# Shaping a helical minibinder against an Hsp20 protein

We started from an 88-residue minibinder that laid two helices against an Hsp20/alpha crystallin family protein from a Deltaproteobacteria bacterium. Every structure and binding effect here came from computational prediction, not from a laboratory measurement.

Target: MAEERKRVVVPMVNMMHDDGDTGLRIEVDLAGASKDSIELDMGTAGFCVRAEADSFRYESCFMLAHEVKPQEAKARFESGLLTVTVPFRESIHGHKVSIQ

Starting design: MSEERKRRMYNRLQRQLEAARAENREKQRELREELQEALDDFQDGIADRGEYREAFREFLKEQKEIQVEFDRKEFALHELMRMVKAMD

Backbone model:
Amino acid sequence: MAEERKRVVVPMVNMMHDDGDTGLRIEVDLAGASKDSIELDMGTAGFCVRAEADSFRYESCFMLAHEVKPQEAKARFESGLLTVTVPFRESIHGHKVSIQ
Amino acid sequence: MSEERKRRMYNRLQRQLEAARAENREKQRELREELQEALDDFQDGIADRGEYREAFREFLKEQKEIQVEFDRKEFALHELMRMVKAMD
Repeated sequence: MAEERKRVVVPMVNMMHDDGDTGLRIEVDLAGASKDSIELDMGTAGFCVRAEADSFRYESCFMLAHEVKPQEAKARFESGLLTVTVPFRESIHGHKVSIQ
Repeated sequence: MSEERKRRMYNRLQRQLEAARAENREKQRELREELQEALDDFQDGIADRGEYREAFREFLKEQKEIQVEFDRKEFALHELMRMVKAMD
């Protein structure tokens, strides 16, 4: 197959907990990418992102600080920004236990 | 404790959280720039594939370490903010 000739750019990524500390909000700067070209592969401890722009493409992988539930990830692309929300696999909050 | 005193405490913690987020973004930007330079060197034929692979492995290790450090700070600040809101 034809060799990809475009420059590869590592996107800027920002990650933070949601206000309730129940999951992550991940922001990936994909300015210039077409929405239809975005591929996001979410694992339990990391993710990879790929996207095409006119003269370059984004491609990289990143690790997560906490394990997540990738099957519950939600992604939205708007104004060049890919926003991903994904809950943690295990609660970091305690729960009350009833006494029998 | 007065609501005004709680608001001042909460706002101070919020500013600390914003500062921690900014510091994390700057560290991640610097690390990203290092990886981009390594990738450019590989694509330009200055570095071989093995040199790039080593740089990428180091990037992943360091990126995770920075994120873990920030995660701990963020969790602690969120917890303190919740505690301040719950004070009587």

The binder's first helix followed the target's loop from Arg7 to Met12. Its second helix crossed the target's strands at Phe62, Met63 and Met15 to His17, reaching loop residues Asp21 and Ile92. Each step mutated the running best, initially this design.

## 1. F59Y and L60Q

F59Y with L60Q, compared with the running best, was predicted to reduce affinity for the target. In the second helix, Phe59 had rested against target Phe62, and Leu60 against target Met63. The variant could not be placed reliably, so we can only infer that added polarity suited this greasy patch poorly.

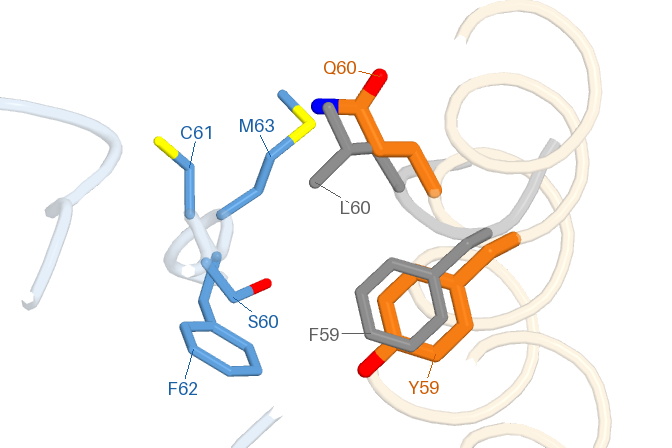
F59Y and L60Q overlaid on the earlier pose near target Phe62 and Met63, with old side chains gray, new ones orange and target residues blue. Here and below, any dashes link polar atoms that lie close in one sampled model; only those that persist from model to model count as bonds in the text.

## 2. F56Y and E74S

When F56Y and E74S were modeled, the complex was greatly stabilized, and both were carried forward. Binder Phe56 had only grazed the target, whereas tyrosine hydrogen-bonded to the backbone of target Cys61. Farther along the second helix, Ser74 traded glutamate's bond to the backbone of target His17 for one to its side chain. Removing a negative charge near target Asp21 may also have helped.

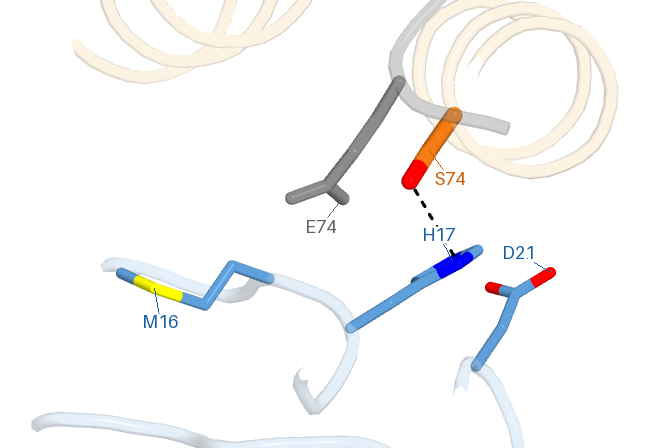
E74S beside target Met16, His17 and Asp21.

## 3. R21M and S74K

What R21M and S74K did, basically, was sharply reduce predicted binding. Binder Arg21 had been marginal to the interface, and methionine found no lasting contact. Binder Lys74 formed a salt bridge with target Asp21 but gave up target His17, and some packing elsewhere disappeared. The new charge pair apparently could not replace serine's close fit.

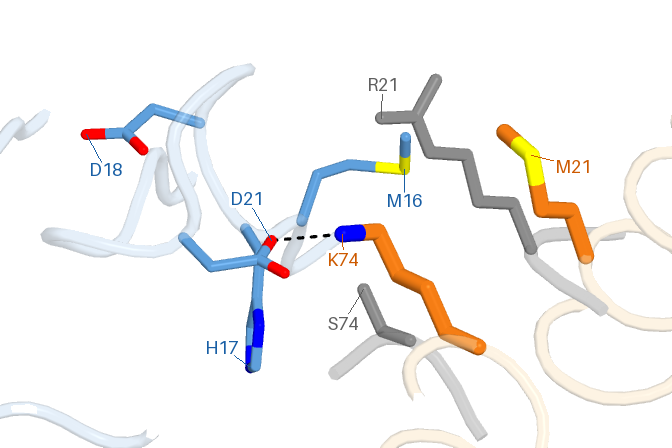
S74K and R21M with target Met16, His17 and Asp21.

## 4. R25V and F59L

Our calculations indicated that R25V with F59L strongly disfavored complex formation, and they yielded no trustworthy pose. Binder Arg25 had only brushed target Met12 and Asn14, while Phe59 had packed against target Phe62. Leucine may be a poor substitute for that aromatic ring, although valine could also have weakened the first helix.

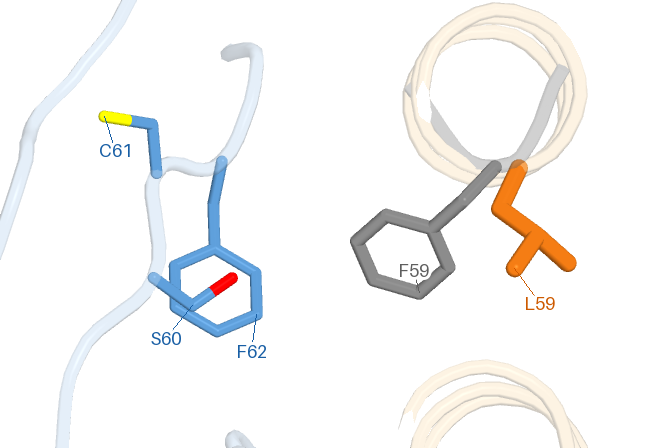
F59L overlaid on the earlier pose near target Ser60, Cys61 and Phe62.

## 5. L35F and L60V

L35F with L60V was predicted to reduce affinity substantially relative to the running best. Binder Phe35 still met target Val10, but the shorter Val60 kept only target Met63 and lost Phe62. Packing also fell away elsewhere along both helices, suggesting that the altered side-chain sizes disturbed the wider fit.

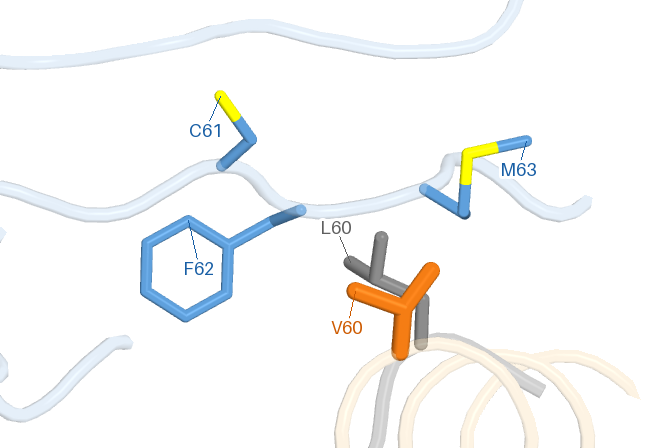
L60V beside target Cys61, Phe62 and Met63.

## 6. Q36I and Q63H

When Q36I and Q63H were modeled, the complex was severely destabilized. Binder Gln36 had hydrogen-bonded to the target backbone at Val8 and Val10, and Gln63 had done so at target Met63. Neither replacement held a contact, and the binder sat differently. A glutamine amide can both donate and accept hydrogen bonds, so these two may have kept the helices in register.

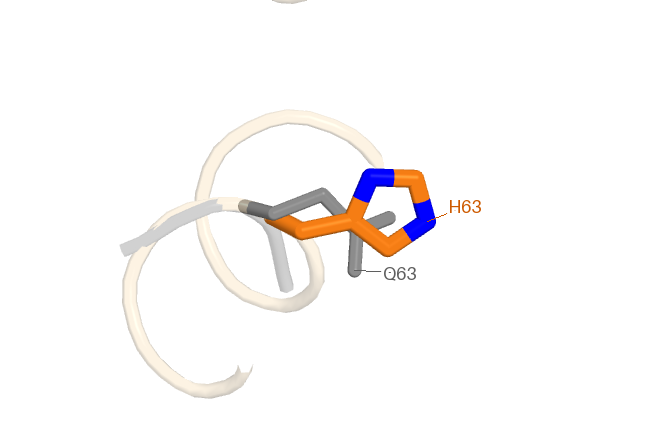
Q63H with the old binder overlaid on the new pose and no target residue near enough to draw.

## 7. Q28M and Q67S

What Q28M and Q67S did, basically, was boost predicted binding, and both joined the running best. Binder Met28 lay loosely by target Met12 and Val13, as glutamine had, and now also approached Phe62. Binder Ser67 gave up firm packing against target Met15 and Ala65. Elsewhere, binder Asn24 gained a bond to the backbone of target Met15, while binder Arg82 lost its salt bridge. These mixed changes did not clearly explain the gain.

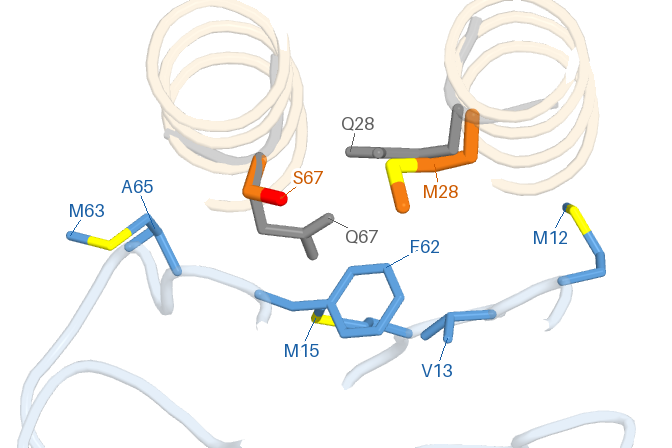
Q67S and Q28M among target Met12, Val13, Met15, Phe62 and Ala65.

## 8. D40Y and V68L

Our calculations indicated that D40Y with V68L was roughly neutral toward complex formation, so neither was kept. Binder Tyr40 replaced a salt bridge to target Arg7 with packing against it, and Leu68 covered target Ala65 as valine had. That salt bridge appeared replaceable.

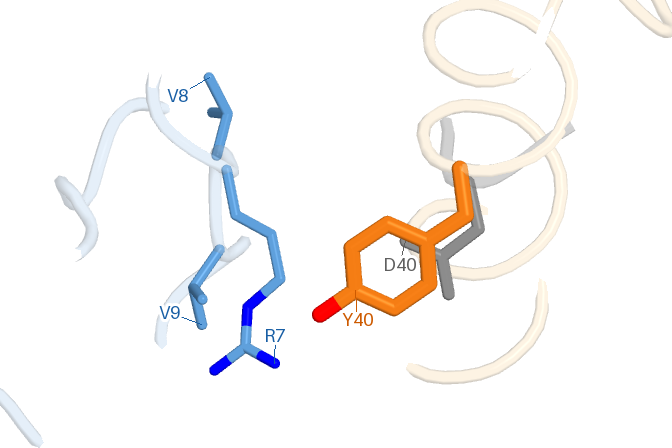
D40Y beside target Arg7, Val8 and Val9.

## 9. R21M and Y56L

R21M with Y56L was predicted to preserve affinity, leaving the running best in place. Binder Met21 stayed peripheral, and Leu56 lost the bond to target Cys61, perhaps offset by new hydrogen bonds elsewhere. Because R21M was tolerated here, S74K became the likelier cause of the loss in step 3.

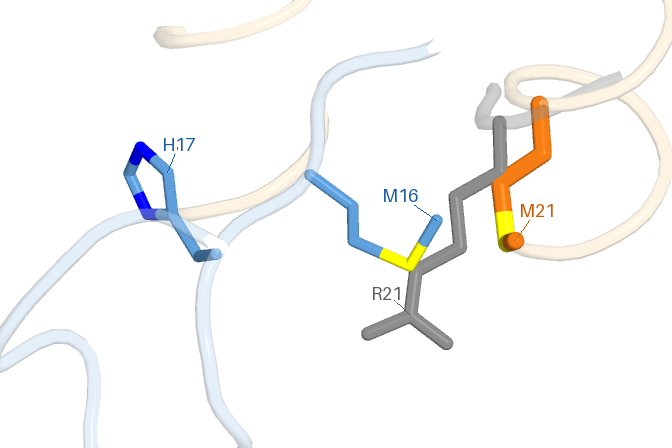
R21M near target Met16 and His17.

## 10. L35F and F59E

When L35F and F59E were modeled, the complex was greatly destabilized. Binder Phe35 again retained target Val10, but Glu59 let go of target Phe62. A carboxylate is probably unwelcome on that hydrophobic surface, though L35F, shared with step 5, could also have contributed.

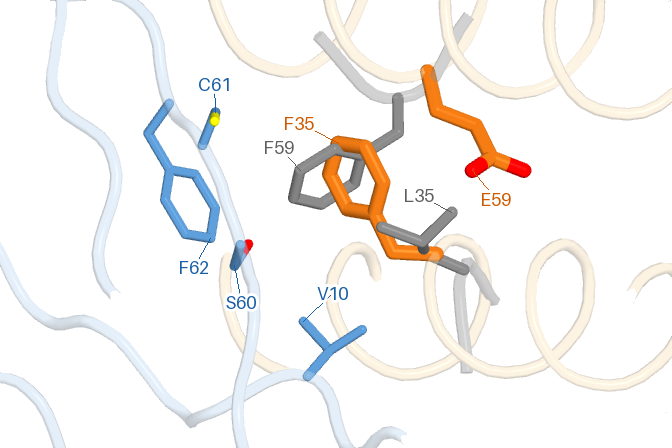
L35F and F59E with target Val10 and Phe62.

## 11. L39N and K64F

What L39N and K64F did, basically, was leave predicted binding as it was, and neither was kept. Binder Asn39 still touched target Val8, while Phe64 extended lysine's contact with target Met63 to Leu64 and Ala65. Either the extra packing added little, or a more polar partner for target Val8 canceled it.

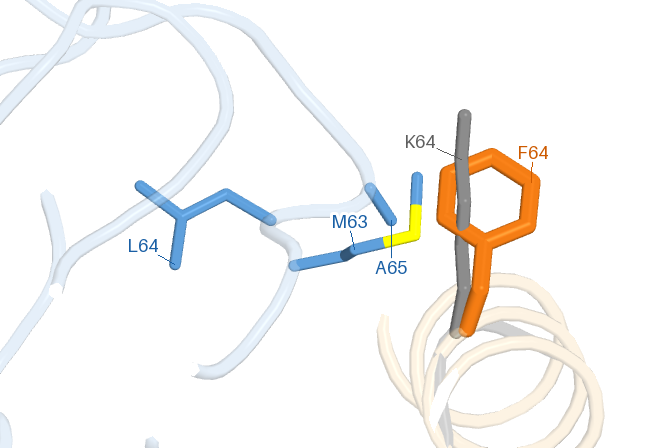
K64F beside target Met63, Leu64 and Ala65.

## 12. Q43N and K64P

Our calculations indicated that Q43N with K64P strongly disfavored complex formation. Binder Gln43 had lain against target Arg7 and Val8 and bonded to the latter's backbone. Asparagine, one carbon shorter, lost those contacts. Binder Pro64 still met target Met63, but proline lacks a backbone amide hydrogen and may have distorted the second helix.

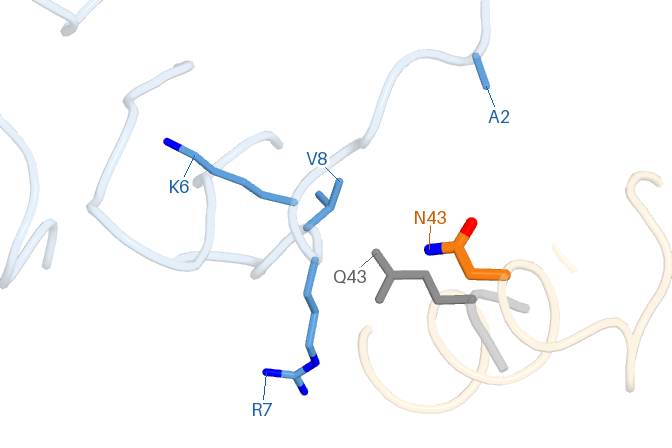
Q43N near target Lys6, Arg7 and Val8.

## 13. Y56F and S67Q

Y56F with S67Q, both reversions, was predicted to preserve affinity, and the running best stood. Binder Phe56 packed against target Cys61 instead of bonding to it, and Gln67 regained its packing against target Met15. This variant differed from the start only by E74S and Q28M, suggesting that those two together sufficed for most of the gain.

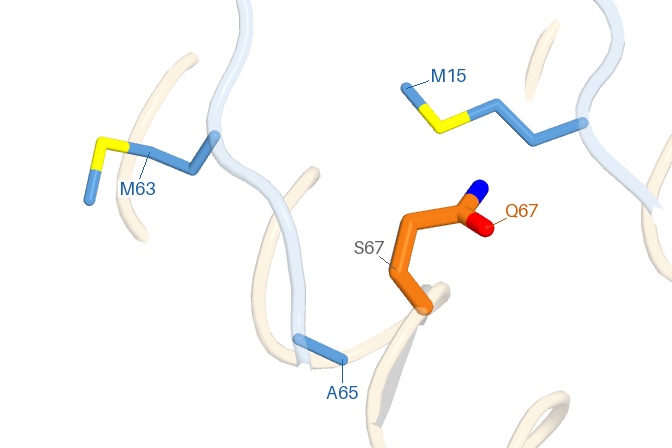
S67Q among target Met15, Met63 and Ala65.

## 14. R32M and Q43D

When R32M and Q43D were modeled, the complex was markedly destabilized. Binder Met32 found hydrophobic partners in target Val10, Met12, Val13 and Phe62, but lost arginine's bond to the Val10 backbone. Binder Asp43 likewise lost the backbone bond at target Val8. Greasy contact apparently could not make up for releasing this loop's backbone.

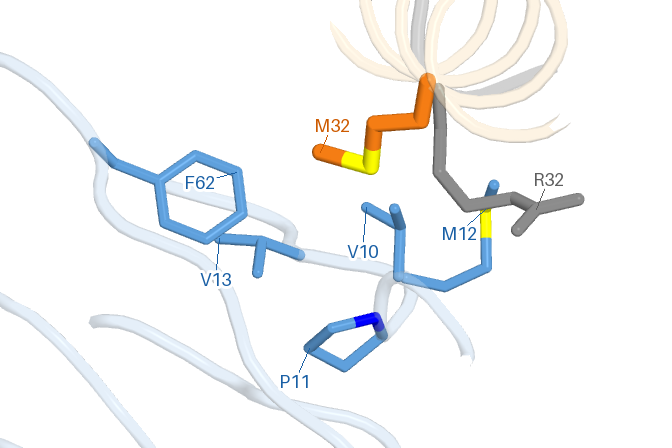
R32M among target Val10, Pro11, Met12, Val13 and Phe62.

## 15. L35I and E79L

What L35I and E79L did, basically, was leave expected binding about the same, so neither was adopted. Binder Ile35 maintained leucine's contact with target Val10, as one might expect from an equally sized aliphatic residue. Binder Glu79 had only skimmed target Gly94, so little was lost when leucine found no partner.

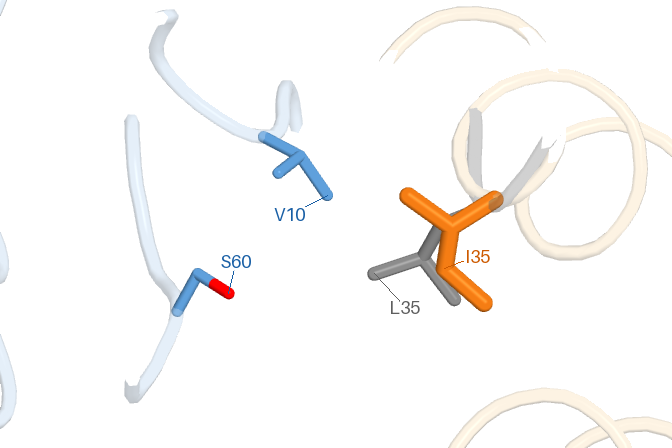
L35I near target Val10 and Ser60.

## 16. D40N and F75I

Our calculations indicated that D40N with F75I was about neutral toward complex formation, and neither was kept. Binder Asn40 lost the salt bridge to target Arg7. Binder Ile75 retained target His17 and Ile92 but not phenylalanine's reach to Asp21, His66 and Phe88. New hydrogen bonds from binder His78 and Glu79 may have compensated, even as binder Ser74 lost its hold on target His17.

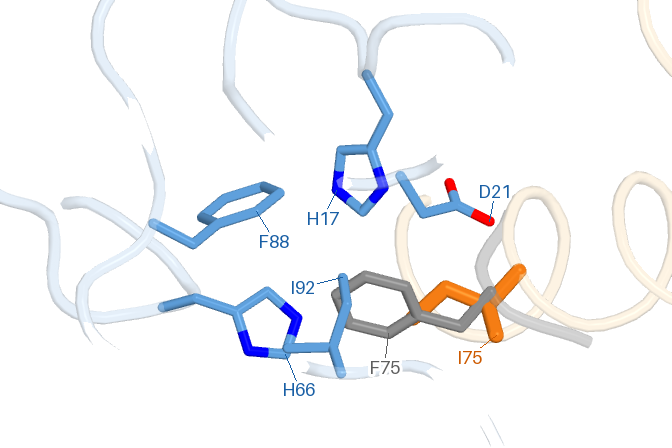
F75I among target His17, Asp21, His66, Phe88 and Ile92.

## What this target wants

The overall best design came from step 7. It carried Q28M, F56Y, Q67S and E74S, had a confidently modeled interface, and was predicted to bind far better than the start.

Final design: MSEERKRRMYNRLQRQLEAARAENREKMRELREELQEALDDFQDGIADRGEYREAYREFLKEQKEISVEFDRKSFALHELMRMVKAMD

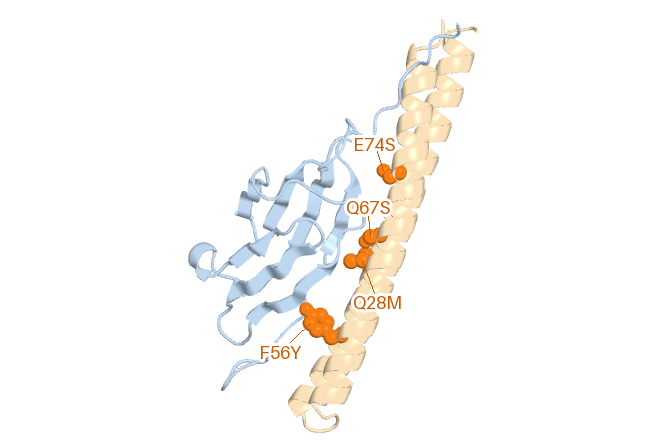
The final complex, with the target pale blue, the binder pale orange and the mutated side chains as orange spheres.

Because mutations came in pairs, preferences at single positions remain inferences. The predictions favored long polar binder side chains that reached the target's backbone: Arg32, Gln36 and Gln43 along the loop, and Gln63 at the strand. They also favored binder Phe59 and Leu60 over target Phe62 and Met63, leucine or isoleucine at binder position 35, a small serine at 74 beside target His17, and probably methionine at 28.

Binder positions 21, 39, 40, 56, 64, 67, 68, 75 and 79 each tolerated some change. The predictions argued against shortening or replacing the backbone-binding side chains, shrinking or adding polarity to the hydrophobic pair at 59 and 60, and introducing lysine at 74, proline at 64 or, less clearly, phenylalanine at 35.